# Substitutions in a minibinder against Protein yippee-like

The target is Protein yippee-like, from Ecdysozoa.

Target sequence: MGRPFYENHGGRKVYQCKSCQVYLTNQKEMVSPHFRGATGAAYLFTNVANIKHGEMQQRNMMTGKHYVRDVHCKACDSKLGWMYEFAVDEEQQYKEGKVILEKNLINEVHTQSYQMPSPPDSLSSESMSAVSSITIT

Starting binder: DSIIEAILKILDEIEKKFPYDSPEAIILEKVKKFMRGELSEKDAEKILKNPARFMRFFKILLEMMLEEQ

Backbone model:
């Protein structure tokens, strides 16, 4: 039986799988928010955790032919985007090894320090511990 | 030597899968010239800057060729 290991690299702005909320990446890894995929806007990231790759595909894009693999969530198998294996046009080689995540397939979550030392009483701790890990602003 | 010749033969077989003036064929012709020492110093330097990129391309094309067979 294989046990998936799920990484979490943290950060103030993180991106999660929309379906299962597993950590994928953070804002520091974003190369560009100016991409497009099948579901609309997409982001290019240098590093994305907790993903698995599909079979090699050829895609003819406006920037030329690319060899890519679909990217799926490692935890729930939801399709999230693709990874660039090779860009035939050398002007596009900066994409190679990087991952597209489609905006509509992920959640953007803002993490912040909650006031753990200051919860005024313990009867709130059950609800606060469930909520206080991630706060959306 | 004989390793280079074997790689060149494999590249020739891969290239047959693509139209004559396709982007893939153009890249493969440059790689073959590089291996024969026939590229200009400027073009050879582009390959030498990032040889892993061309190794990745070769692996990709081999993977596709094997899956089609």
């Amino acid at each position: 039986m294989g046990r998936p290991f799920y990484e979490n690299h943290g950060g103030r702005k993180v991106y999660q799988c929309k379906s299962c909320q597993v950590y994928l990446t953070n804002q520091k890894e974003m190369v560009s928010p100016h991409f497009r995929g099948a579901t609309g806007a997409a982001y290019l990231f240098t590093n994305v955790a907790n993903i698995k790759h599909g079979e090699m595909q050829q895609r003819n894009m406006m920037t030329g032919k690319h060899y890519v693999r679909d990217v799926h969530c490692k935890a729930c198998d939801s399709k999230l985007g693709w990874m660039y294996e090779f860009a035939v046009d050398e002007e596009q080689q900066y994409k190679e090894g990087k991952v597209i995540l489609e905006k509509n397939l992920i959640n953007e979550v803002h993490t912040q320090s909650y006031q753990m030392p200051s919860p005024p009483d313990s009867l709130s701790s059950e609800s606060m511990s469930a909520v206080s890990s991630i706060t959306i602003t | 030597d004989s390793i280079i010749e074997a790689i060149l033969k494999i590249l020739d077989e891969i290239e047959k899968k693509f139209p004559y003036d396709s982007p893939e064929a153009i890249i493969l012709e440059k790689v073959k010239k590089f291996m024969r020492g026939e590229l200009s110093e400027k073009d050879a330097e582009k390959i030498l800057k990032n040889p892993a990129r061309f190794m990745r391309f070769f692996k990709i094309l081999l993977e596709m060729m094997l899956e089609e067979q």

Nothing here is measured: all structures and effects on binding are model predictions.

## E24D, R53Y and L61A

The starting binder is the first incumbent, the design to beat. Its Glu24 pairs with target Lys65 and hydrogen-bonds to target Tyr67, which its Leu61 also touches. Its Arg53 lies against target Phe86, hydrogen-bonds to Gln93 and the Ala87 backbone, and forms a salt bridge with Glu96.

In the model, these substitutions seem to diminish affinity. No reliable pose emerges. Shorter side chains and a lost positive charge could each contribute, so the incumbent stays.

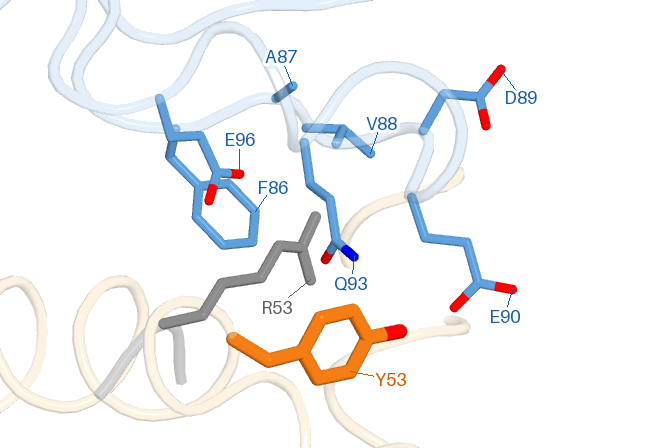
R53Y overlaid on the earlier pose near target Phe86, Gln93 and Glu96, with the old side chain gray, the new orange and target residues blue. These views use one predicted model apiece and draw its polar contacts as dashes; a bond that most other predictions lack is treated as absent in the text.

## R53Y, R56H and F57Y

Binder Arg53 and Arg56 both pair with target Glu96, while binder Phe57 rests on target Phe86.

Under this variant, interaction is predicted to be disfavoured. Its placement is uncertain, and it is dropped. Neither tyrosine nor the mostly neutral histidine replaces an arginine's charge, which may leave Glu96 without a partner.

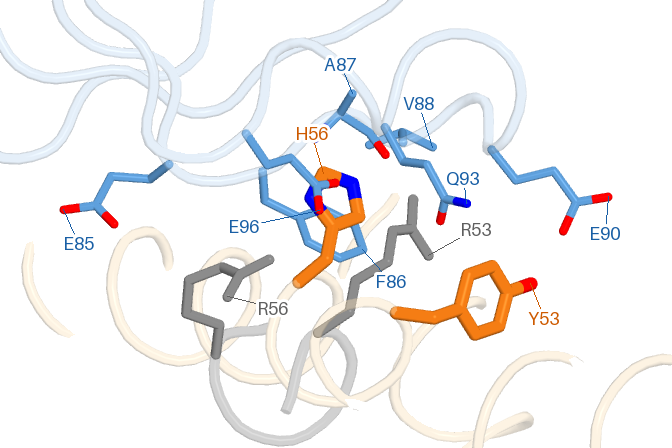
R53Y and R56H overlaid on the earlier pose near target Phe86 and Glu96.

## D21G

Binder Asp21 sits in a loop and makes no lasting target contact.

The variant's predicted binding parallels the incumbent's. Glycine makes no lasting contact either, suggesting this side chain matters little to the interface. The incumbent stays.

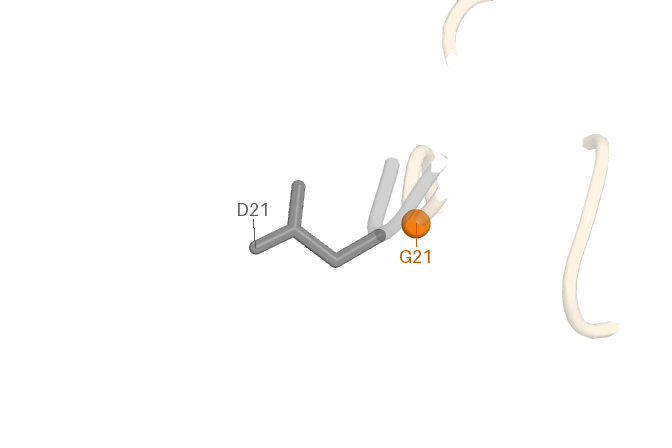
D21G, with no target residue close enough to draw.

## I26R, E38K and L66A

Binder Ile26 and Glu38 lie in helix 2 and Leu66 in helix 4. None touches the target consistently.

With this variant, binding is expected to increase greatly, and it becomes the incumbent. Of the new residues, only Lys38 even grazes the target, at Gln58 and Lys65. The pose shifts, however: binder Glu24 releases target Lys65 and Tyr67, binder Phe34 settles on Tyr67, and binder Asp43 engages Lys65 and Val88. This rearrangement may explain the gain, but no single substitution can be credited.

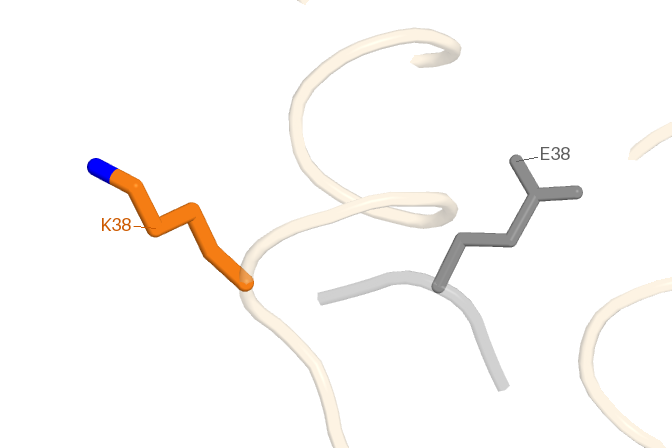
E38K with the old binder overlaid on the new pose and no target residue close enough to draw.

## D43L

Binder Asp43, in helix 3, forms a salt bridge with target Lys65 and touches Val88.

The predicted effect on affinity is strongly detrimental. The model cannot place the variant reliably, and it is discarded. Leucine might suit Val88 but cannot pair with a lysine, so this lone substitution suggests the acidic group matters.

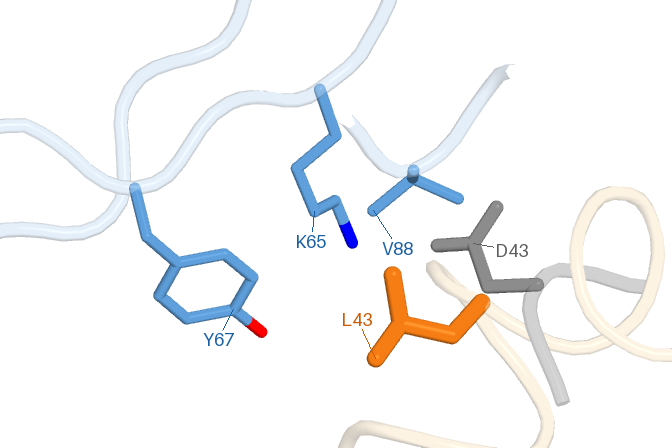
D43L overlaid on the earlier pose near target Lys65, Tyr67 and Val88.

## I47L, F57L and E63G

Binder Ile47 touches target Phe86 and Val88, binder Phe57 contacts target Tyr67 and Phe86, and binder Glu63 pairs with target Arg69 near the like-charged Glu85.

Against the incumbent, this variant is predicted to be much weaker. It has no dependable pose and is dropped. Plausible causes include losing a ring and a salt bridge, and placing flexible glycine in helix 4.

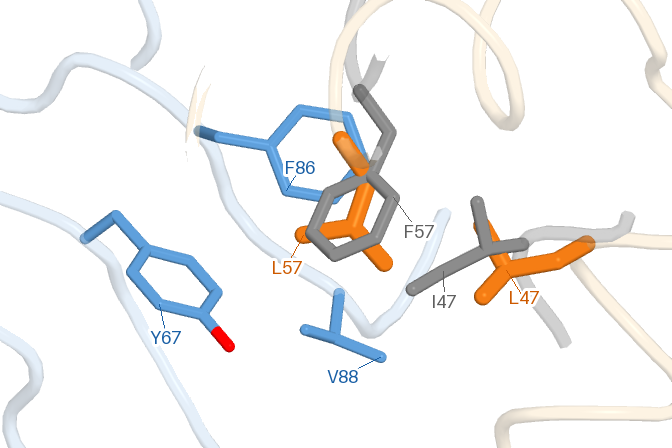
F57L and I47L near target Tyr67, Phe86 and Val88.

## K38E, R53L and R56K

Binder Lys38 only brushes target Gln58 and Lys65. Binder Arg53 and Arg56 both lie on target Phe86 and pair with Glu96.

These substitutions seem to diminish modelled affinity sharply. No trustworthy pose results, and the incumbent stays. Lysine preserves the charge at 56, but leucine cannot reproduce Arg53's hydrogen bonds, and Glu38 reverses part of the earlier gainful combination. Any of these may contribute.

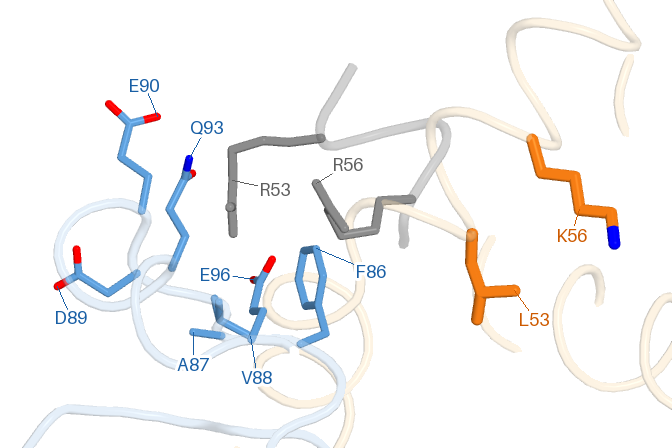
R53L and R56K overlaid on the earlier pose near target Phe86, Gln93 and Glu96.

## F57M

Binder Phe57, in helix 4, contacts the rings of target Tyr67 and Phe86.

Under F57M, interaction is predicted to be heavily disfavoured. The pose becomes uncertain and the variant is rejected. Methionine is hydrophobic but flexible, so this isolated change suggests that the site wants phenylalanine's flat, rigid shape.

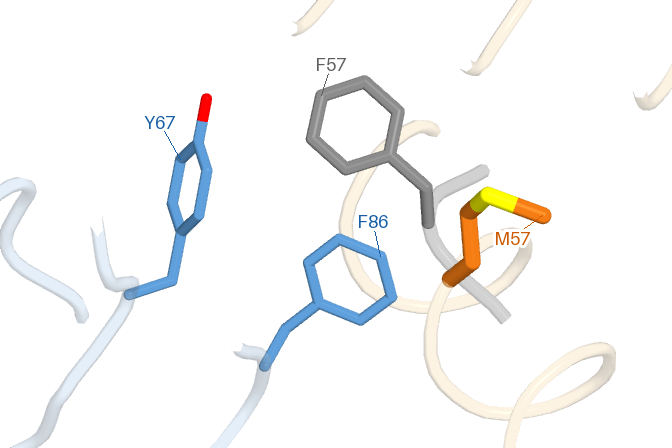
F57M near target Tyr67 and Phe86.

## R53N, F57L and E63A

Binder Arg53 hydrogen-bonds to target Gln93 and the Ala87 and Val88 backbone, besides pairing with Glu96. Binder Phe57 touches target Tyr67 and Phe86, and binder Glu63 pairs with target Arg69.

This variant's predicted binding falls far below the incumbent's. It cannot be placed with confidence and is dropped. Asparagine is polar but short and uncharged, and the accompanying loss of a ring and an acid probably adds to the cost.

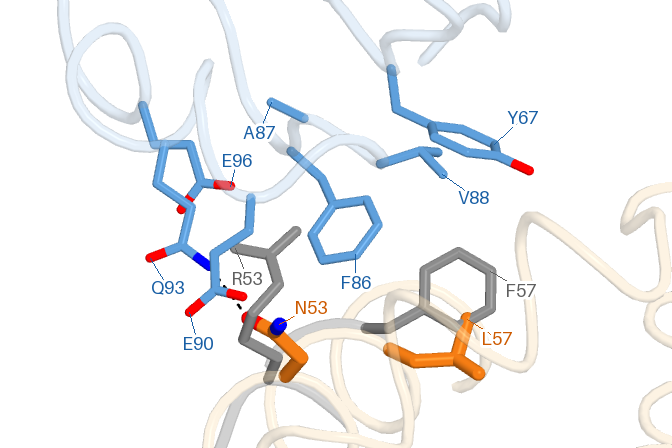
R53N and F57L near target Tyr67, Phe86, Gln93 and Glu96.

## L39I

Binder Leu39, in the loop between helices 2 and 3, has no persistent target contact.

With L39I, binding is expected to increase, making this the incumbent. Ile39 only skims target Tyr67, but binder Lys38 gains backbone hydrogen bonds with target Gln58 and Lys65, and binder Phe34 reaches Gln58. Isoleucine branches closer to the backbone, which may hold the loop in a more suitable shape.

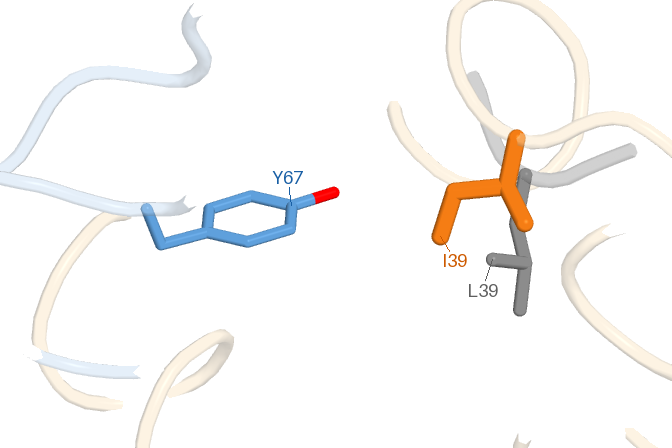
L39I near target Tyr67.

## A6R, I47L and I60T

Binder Ala6, in helix 1, makes no regular target contact. Binder Ile47 touches target Phe86 and Val88, and binder Ile60 nestles against target Met56, Tyr67 and Phe86.

The predicted effect on affinity is detrimental, so the incumbent stays. The pose shifts: Arg6 remains unengaged, Leu47 keeps only Phe86, and Thr60 trades its hydrophobic partners for a hydrogen bond to target Glu85. Binder Phe34 also leaves target Gln58 and Tyr67. The new polar contacts apparently fail to repay the lost packing.

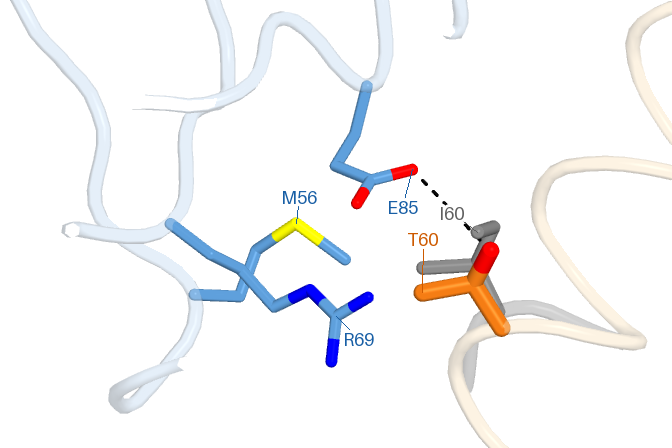
I60T near target Met56, Arg69 and Glu85, with the old binder overlaid on the new pose.

## D43Q, R53H and E63K

Binder Asp43, Arg53 and Glu63 form salt bridges with target Lys65, Glu96 and Arg69, respectively.

Compared with the incumbent, this variant is predicted to be far weaker. No credible pose is found, and it is discarded. Glutamine and histidine likely give up their pairings, while Lys63 would put a positive charge beside target Arg69.

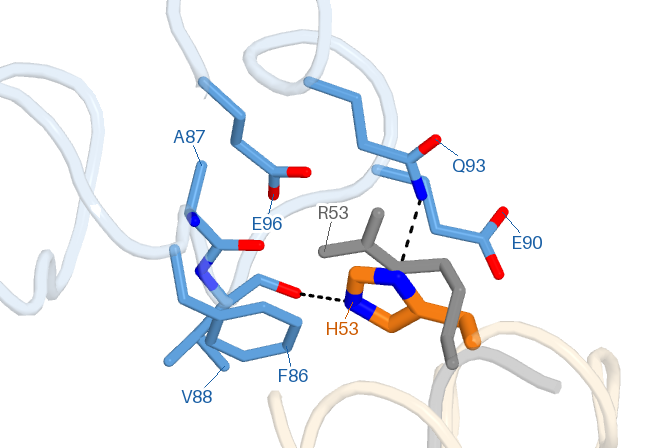
R53H near target Phe86, Gln93 and Glu96.

## F34H, K38E and E41Q

Binder Phe34 rests on target Gln58 and Tyr67, and binder Lys38 makes backbone hydrogen bonds with target Gln58 and Lys65. Binder Glu41 has no stable contact.

These substitutions seem to reduce predicted affinity greatly, and none is kept. His34 hydrogen-bonds to Tyr67, but both it and Glu38 lose Gln58, and Gln41 stays unengaged. Binder Asp43 also loses its salt bridge to target Lys65, perhaps because the new acid at 38 disturbs that pairing.

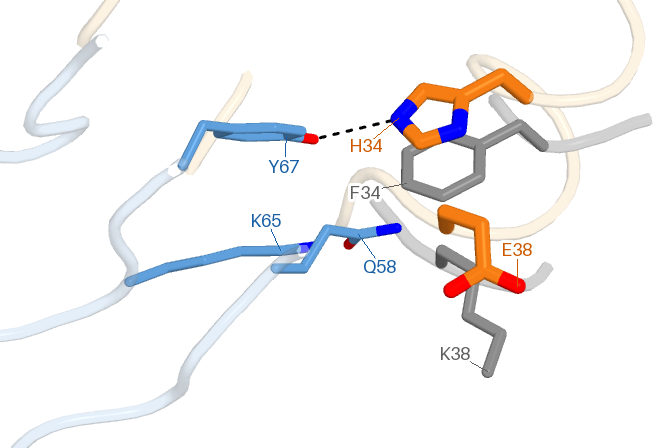
F34H and K38E near target Gln58, Lys65 and Tyr67.

## D43E, R53F and E63A

Binder Asp43 pairs with target Lys65 and binder Glu63 with target Arg69. Binder Arg53 engages target Phe86, Ala87, Glu90, Gln93 and Glu96.

Under this variant, interaction is predicted to be strongly disfavoured, and the incumbent stays. Glu43 keeps the salt bridge and hydrogen-bonds to target Tyr67. Phe53, however, merely lies against target Phe86 and Val88, Ala63 hardly reaches the target, and binder Ile47 loses its packing. The vanished polar contacts at 53 and 63 are the likelier cause.

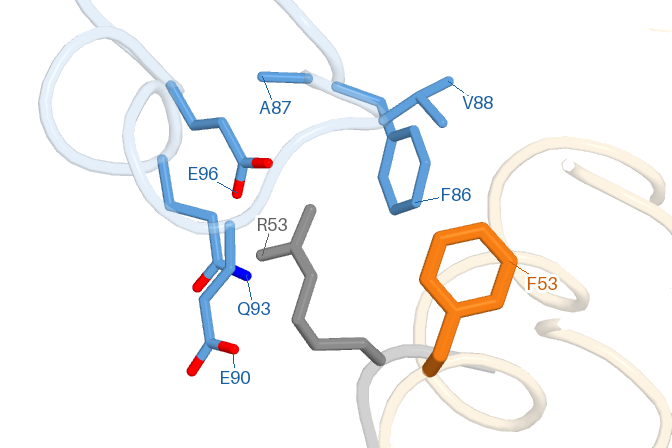
R53F near target Phe86, Val88, Gln93 and Glu96.

## K38Q, F57W and M64Y

Binder Lys38 makes backbone hydrogen bonds with target Gln58 and Lys65. Binder Phe57 touches target Tyr67 and Phe86, and binder Met64 touches target Met56 and Tyr67.

This variant's predicted binding badly underperforms the incumbent's, so it is dropped. Gln38 bonds only to Gln58, Trp57 keeps only Phe86, and Tyr64 turns to target Arg69 and Glu85. Both larger residues abandon Tyr67, suggesting that extra bulk fits poorly here.

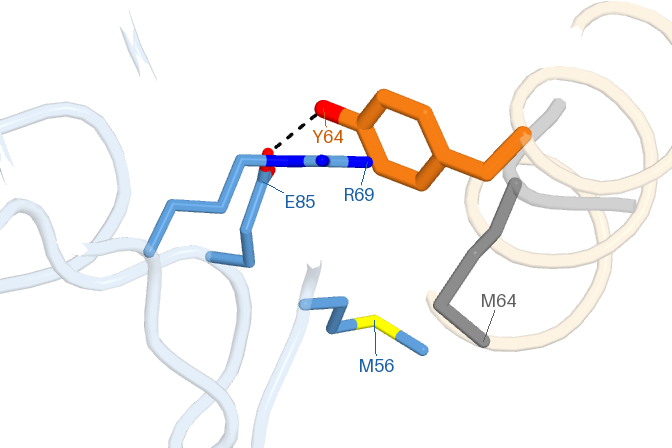
M64Y near target Met56, Arg69 and Glu85, with the old binder overlaid on the new pose.

## F34H, D43E and I47L

Binder Phe34 contacts target Gln58 and Tyr67, binder Asp43 engages target Lys65 and Val88, and binder Ile47 touches target Phe86 and Val88.

With this variant, binding is expected to increase, and it becomes the incumbent. All these contacts survive, while His34 adds a hydrogen bond to Tyr67 and Glu43 packs along Lys65. Binder Ile39, Leu61 and Met64 gain packing on target Lys65, Tyr67 and Gln57, respectively, though binder Lys38 loses its bond to Gln58. Each substitution appeared earlier in a losing combination, so their companions may have caused those losses. None can claim this gain alone.

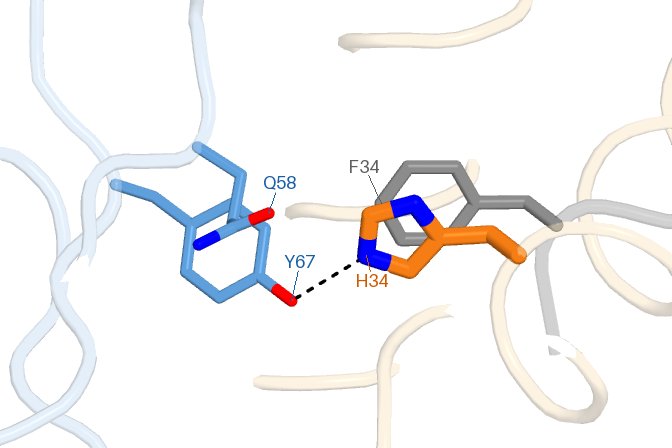
F34H near target Gln58 and Tyr67.

## The resulting design

The best design carries I26R, F34H, E38K, L39I, D43E, I47L and L66A. It has a confidently modelled interface and is predicted to bind far better than the starting binder.

Final binder: DSIIEAILKILDEIEKKFPYDSPEARILEKVKKHMRGKISEKEAEKLLKNPARFMRFFKILLEMMAEEQ

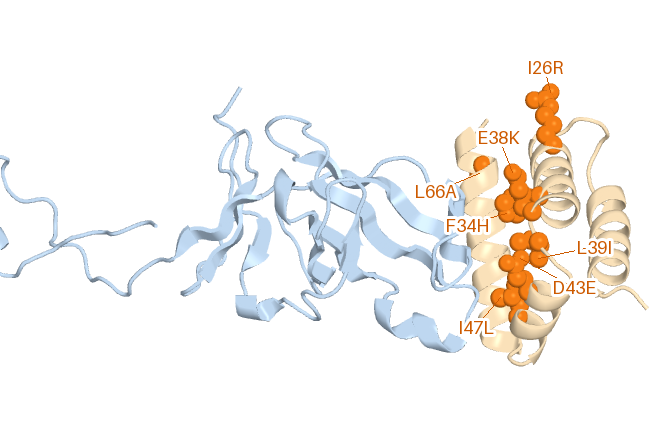
The final complex, with the target pale blue, the binder pale orange and side chains that differ from the start as orange spheres.

## What this target wants

The predictions favor a hydrophobic core over target Met56, Tyr67, Phe86 and Val88, supplied by binder Phe57, Ile60, Leu61, Met64 and leucine or isoleucine at 47. Histidine at 34 can both pack on and hydrogen-bond to target Tyr67.

Around that core, they favor matched charges: an acid at binder 43 for target Lys65, glutamate at 63 for target Arg69, and arginines at 53 and 56 for target Glu96. Lysine at 38 and isoleucine at 39 appear to support the neighbouring backbone contact with target Lys65.

The clearest changes to avoid, each tested alone, are leucine at 43 and methionine at 57. Every variant replacing Arg53, Phe57 or Glu63 is predicted to bind worse, as are those with an acid restored at 38, threonine at 60 or tyrosine at 64, although most of that evidence comes from combined substitutions.